A nanobody against a RelE/StbE family toxin

The starting design is a nanobody that lies across a mostly helical face of its target, a bacterial addiction module toxin of the RelE/StbE family. The structures here are predicted, and each binding change reflects how a model scores the interface; nothing is measured.

Target: MDSFDVIISPKALSQLNDYIDYLQYTLLNDQAAYNVWQDALETREQLSKVAGSLKFCAHPQLKKNGYRAIHFMRHRYLMLYRVEGTTAYVDAVYHQLQDYENTFADELKH

Starting nanobody: QVQLQESGGGLVQAGGSLRLSCAASGTTFGIYVDGWYRQAPGKQREWVAGITSDGRTFYADFVKGRFTISRDNAKNTVFLQMNSLKPEDTAVYYCNRYRVGTTSSGTPWGKGTQVTVSS

Predicted starting complex, target first:
């Protein structure tokens, strides 16, 4: 049984909080915001079990650096992460419809 | 393993106030969220309010402006302050904690605390 420690970076947590803020304060929908927050915790838990078995991102720079994506269980978000040993490092959170591979790859250059 | 115990319910007249407590019996590290839920006879359990480990709060529409969720870390206790209570608030109230390493359903449900609001 694979078991990974999951570490969520300050950037990834900030991105998640920004999505939650939009739902809660712009759309005024606390139920949706709460549900996405719970899904993030469920997705982190699933990641601890499957981090080593998901496919790499398609973007060459992300693939070279070992990045993979795990999608939220019930919402259209995902975590970009990499594995080092038995630890999965979640370095970003994006909405599924964003051009997230190019966006994240550009951020890695800087 | 964390266990949560509800208290503070009772009988109150419409317009009155009650403060519910959810005492955690163990230490939880890391990221989690505590929630208050309620269930009236013959109805489904429904979410009322939530508070994250870092203090962000969420409220169901039917309680906004009347209920306040808070946490006292020194007492390891989450509170639900219920003001302007209505007969429709009559239910058994439950708390639950969701964290990494539990099933998707969170902590096991406790016995709850009965809130009865008379007209």

Numbering runs sequentially along each chain, with no antibody scheme. In the middle of the site, binder I31, V33, T52, F58 and Y98 cover a hydrophobic strip formed by target Y34, W37 and L41. At one end, binder R56 and K64 form salt bridges with target D21 and D30, respectively. At the other, the binder's CDR3 loop reaches target R44 and E45.

The first variant changes T to N at position 102, a CDR3 residue with no steady target contact. Computed binding stays about level, and the starting design remains the running best. The asparagine finds no lasting partner either.

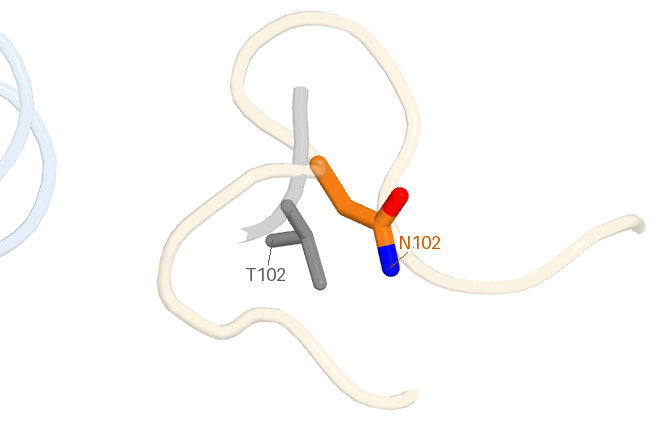
T to N at position 102, with the old side chain gray and the new one orange; target residues, blue in close-ups, are too distant to appear here. These views use one predicted model apiece and draw its polar contacts as dashes; the discussion ignores those that don't recur across predictions.

Next, R to K at position 56 comes with V to I at position 100. Besides its salt bridge, binder R56 touches target I20 and hydrogen-bonds to target Q24, while binder V100 rests against target R44. This is a far poorer predicted binder, and it cannot be placed with confidence. Lysine may fail to reproduce arginine's hydrogen bonding, or isoleucine may be too bulky, but the effects cannot be separated.

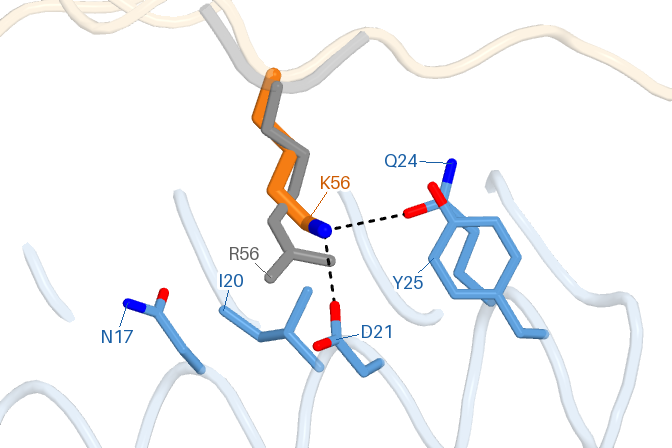
R to K at position 56, with target N17, I20, D21, Q24 and Y25.

Another pair is G to R at position 35 and Y to W at position 59. The glycine only grazes target Y34, and the tyrosine has a backbone hydrogen bond with target D30. Computed binding goes down sharply, leaving no reliable pose. Both mutations add bulk, so crowding at either site is plausible.

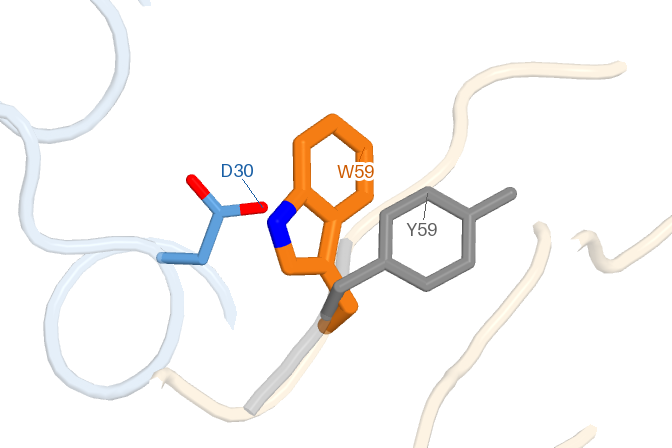
Y to W at position 59 near target D30, with the variant laid onto the earlier pose.

In CDR1, I to V at position 31 trims a side chain lying against target W37 and L41. The score hardly moves, and the mutation is not kept. Valine reaches both residues, suggesting that the extra carbon does little.

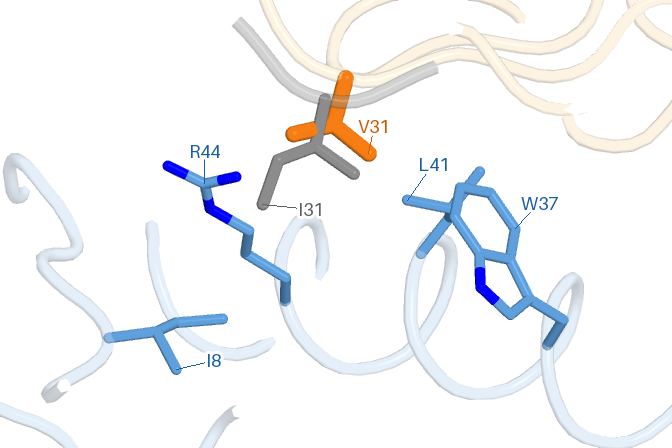
I to V at position 31, with target I8, W37, L41 and R44.

V to L at position 33 is then combined with G to D at position 101. The valine touches target Y34 and W37, and the glycine has a backbone hydrogen bond with target E45. The modelled interface improves, and both mutations enter the running best. Leucine keeps the valine's contacts and adds target Q38 and L41, whereas the aspartate has no steady partner. Fuller coverage of the helix is the likelier explanation, though this pair alone cannot assign credit.

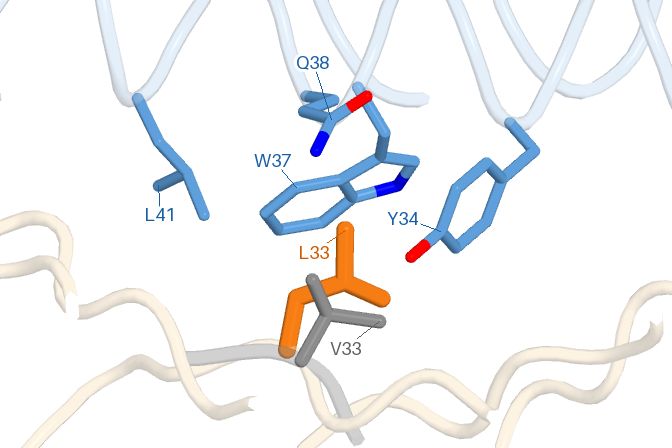
V to L at position 33, with target Y34, W37, Q38 and L41.

In CDR2, T to I at position 52 replaces a small polar residue resting on target W37. The variant is superior by the score and becomes the running best. Isoleucine meets the same ring, probably offering it a better nonpolar surface. Elsewhere, binder Y98 and R99 gain hydrogen bonds to target E42 and R44, respectively, while a few contacts lapse, including that of binder I31 with target W37.

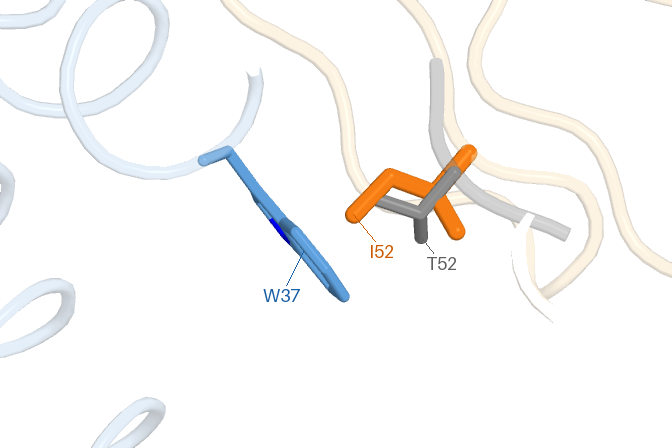
T to I at position 52, beside target W37.

V to L at position 100 alters a residue that now sits against target W37 and L41 and has a backbone hydrogen bond with target R44. The modelled interface deteriorates badly. Leucine touches target L41 and R44 but misses W37, and the backbone bonds linking binder positions 99, 100 and 102 to target R44 all disappear. The longer side chain seems to push the loop out of register.

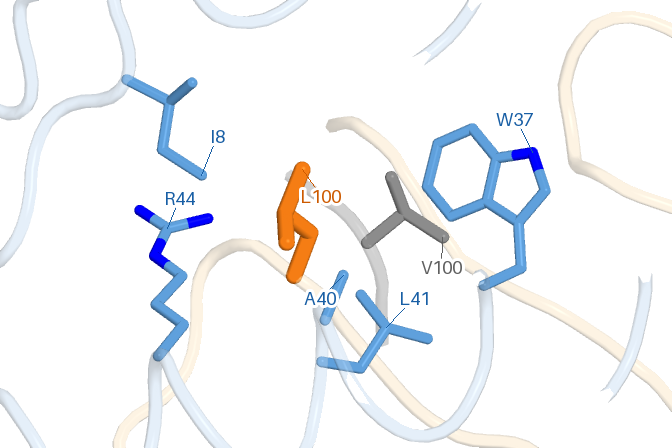
V to L at position 100, with target I8, W37, A40, L41 and R44.

F to D at position 58 exchanges a ring nestled among target Q24, D30, A33 and Y34 for a short acid. The result is far inferior by the score, with no dependable pose. It presumably costs a broad packing surface while putting negative charge near target D30.

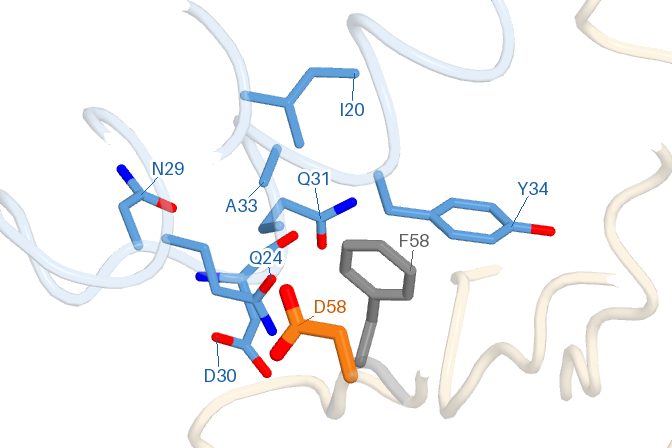
F to D at position 58, laid onto the earlier pose near target Q24, D30, A33 and Y34.

G to V at position 55 adds a side chain at a CDR2 site with no steady target contact. Computed binding goes up, and this variant is the new running best. Valine makes no steady contact either, so the contacts do not explain the gain; an effect on loop shape is possible.

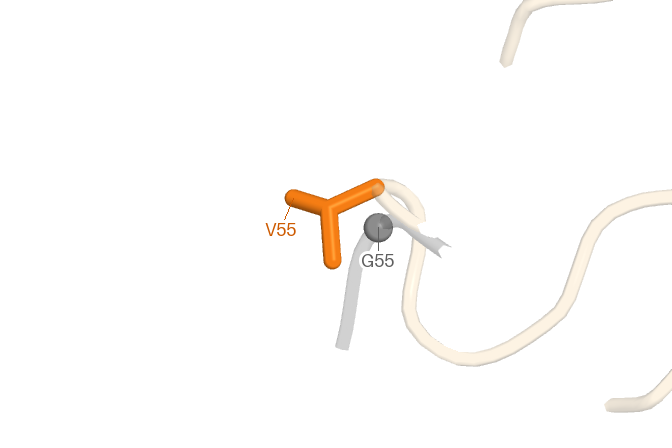
G to V at position 55, with no target residue near enough to draw.

T to F at position 103 enlarges a residue that leans on target E45. The variant is a poorer predicted binder. The ring touches target R44, E45 and S48, but hydrogen bonds from binder R99 to target R44 and binder S105 to target E45 are lost. The added packing apparently does not repay that loss.

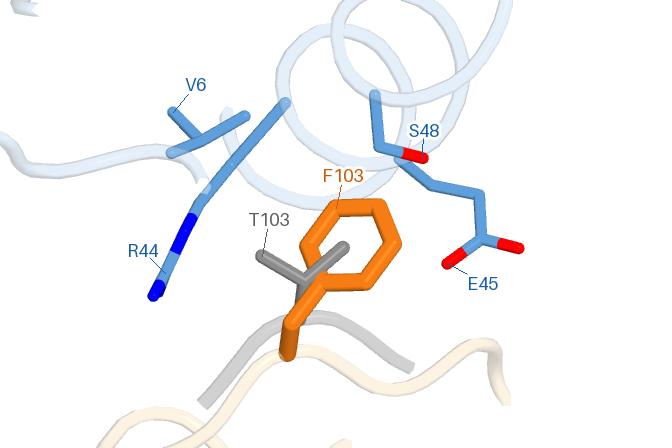
T to F at position 103, with target V6, R44, E45 and S48.

Next door, S to P at position 104 changes a residue that just brushes target E45. Predicted binding is essentially unchanged, so serine stays. Proline makes the same glancing contact, and the bond between binder S105 and target E45 goes without evident cost.

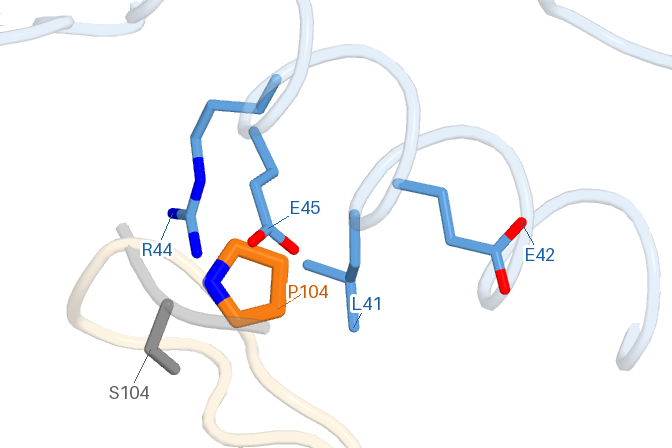
S to P at position 104, with target L41, E42, R44 and E45.

T to S at position 102 revisits a residue that by now has a backbone hydrogen bond with target R44. The variant scores about the same and is not carried forward. Serine preserves the bond, and together with the asparagine result this suggests some freedom among small polar side chains here.

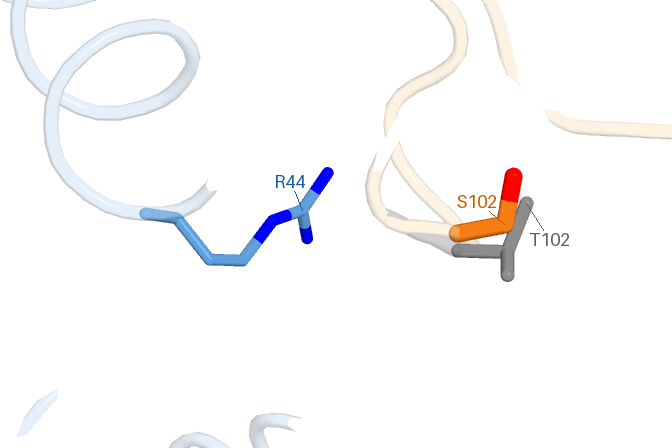
T to S at position 102, beside target R44.

L to V at position 33 restores the original residue where leucine spans target Y34, W37, Q38 and L41. Computed binding goes down steeply. Valine reaches only target Y34, and binder Y98 loses contacts with target Q38 and E42. This isolates the leucine's value in the running best, where it may both cover the helix and support its CDR3 neighbour.

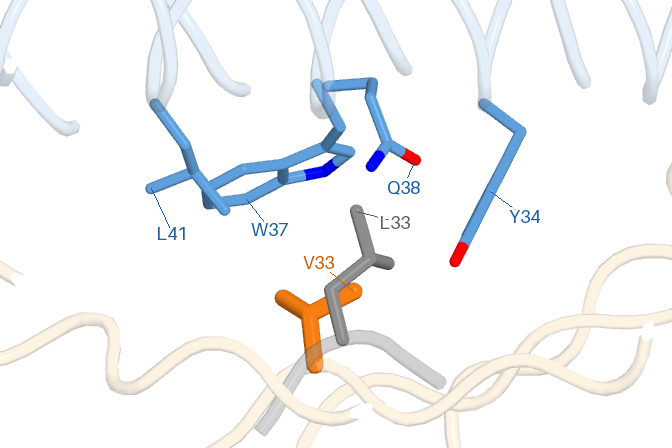
L to V at position 33, with target Y34, W37, Q38 and L41.

G to I at position 35 replaces a glycine that now has a backbone hydrogen bond with target Y34. The modelled interface rates about equally, and the running best stands. Isoleucine lies against that tyrosine, and binder L33 loses much of its packing while binder W47, R56 and F58 gain contacts. The changes may offset each other.

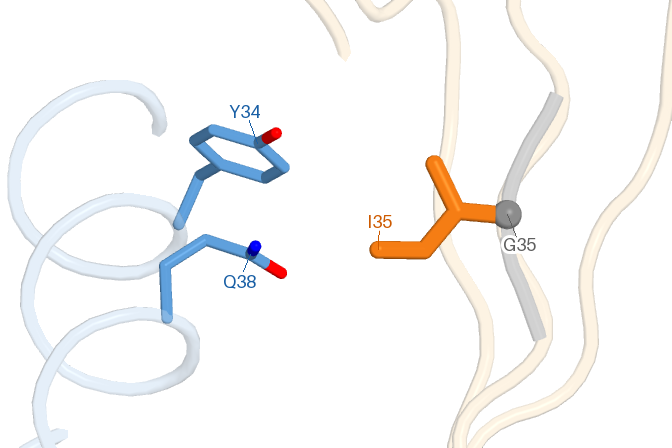
G to I at position 35 near target Y34 and Q38, with the old binder laid onto the new pose.

Y to D at position 59 is paired with Y to K at position 98. The first tyrosine has its backbone bond with target D30; the second lies across target Q38, L41 and E42, hydrogen-bonding to both polar residues. This is a much poorer predicted binder. Aspartate keeps the backbone bond but brings like charge close to target D30, and lysine retains only target L41. Repulsion, lost contacts or both could be responsible.

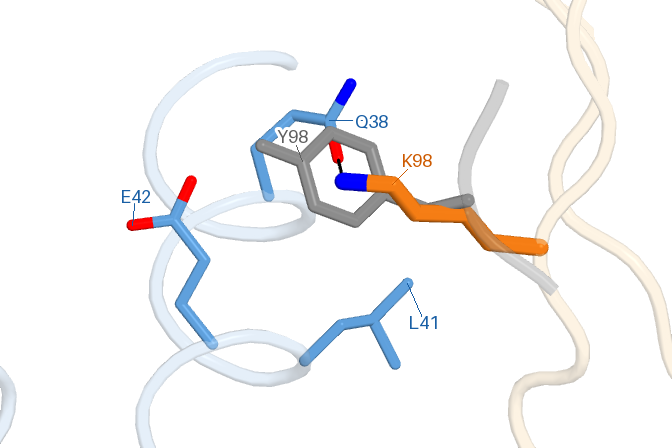
Y to K at position 98, with target Q38, L41 and E42.

N to Y at position 96 puts a ring where asparagine lightly contacts target Y34 and Q38. By the score, the variant is markedly inferior. The new tyrosine hydrogen-bonds to target Y34, but binder L33 comes away from target W37, Q38 and L41. The ring may wedge the surfaces apart, although a similar loss of packing is tolerated with isoleucine at position 35, so that explanation is incomplete.

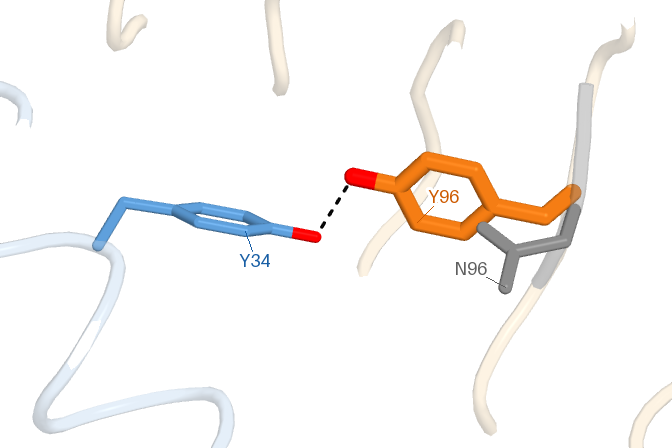
N to Y at position 96 near target Y34, with the old binder laid onto the new pose.

Y to I at position 98 changes, on its own, the tyrosine spanning target Q38, L41 and E42. The modelled interface deteriorates severely. Like lysine, isoleucine holds only target L41, suggesting that this partly polar patch calls for tyrosine's reach and hydrogen bonding as well as its hydrophobic surface.

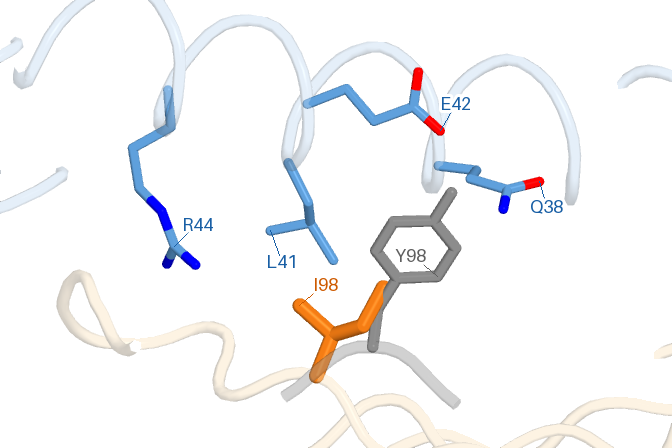
Y to I at position 98, with target Q38, L41, E42 and R44.

R to W at position 56 comes with F to Y at position 58. The arginine engages target D21, Q24 and Y25, and the phenylalanine target Q24, D30, A33 and Y34. Computed binding goes down a long way. Tyrosine adds contacts with target I20 and W37, including a hydrogen bond to the latter, but tryptophan touches only target N17. Losing the salt bridge is a plausible cause, though neither mutation is tested alone.

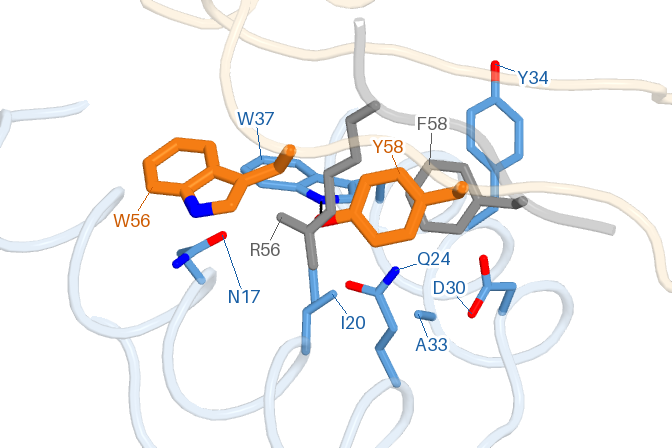
R to W at position 56 and F to Y at position 58, with target N17, I20, Q24, D30, A33, Y34 and W37.

The overall best design carries V to L at position 33, T to I at position 52, G to V at position 55 and G to D at position 101. It is a far better predicted binder than the start, and its interface is modelled with confidence.

Final nanobody: QVQLQESGGGLVQAGGSLRLSCAASGTTFGIYLDGWYRQAPGKQREWVAGIISDVRTFYADFVKGRFTISRDNAKNTVFLQMNSLKPEDTAVYYCNRYRVDTTSSGTPWGKGTQVTVSS

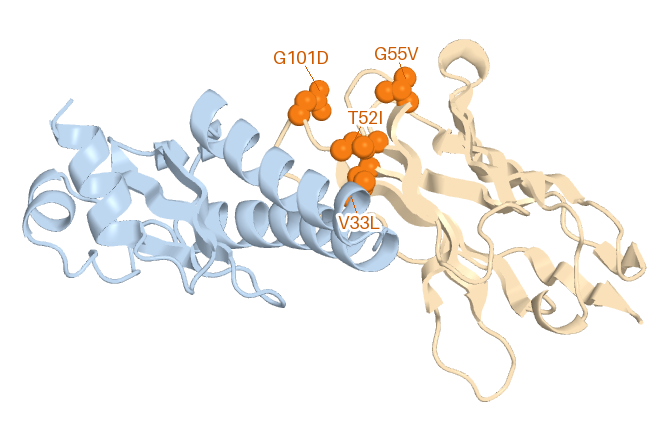
The final complex, with the target pale blue, the binder pale orange and side chains that differ from the start as orange spheres.

The predictions favor closely fitted hydrophobic side chains over target Y34, W37 and L41: leucine at binder position 33, isoleucine at 52 and valine at 100. On either side they favor aromatic residues, with binder F58 against the patch around target A33 and binder Y98 bonding to target Q38 and E42. The best model also keeps polar anchors at the edges, where binder R56 and K64 meet target D21 and D30, and CDR3 makes backbone hydrogen bonds with target R44. Valine is favored at binder position 55 for unclear reasons, while positions 31, 102 and 104 tolerate the substitutions tried.

The predictions argue against shortening binder L33, removing the rings at 58 or 98, and adding bulk at 96, 100 or 103. Replacing binder R56 or placing an acid near target D30 also looks risky, though neither effect is isolated. On this target, a larger side chain appears to help when it fits without dislodging the hydrogen bonds at the edges of the site.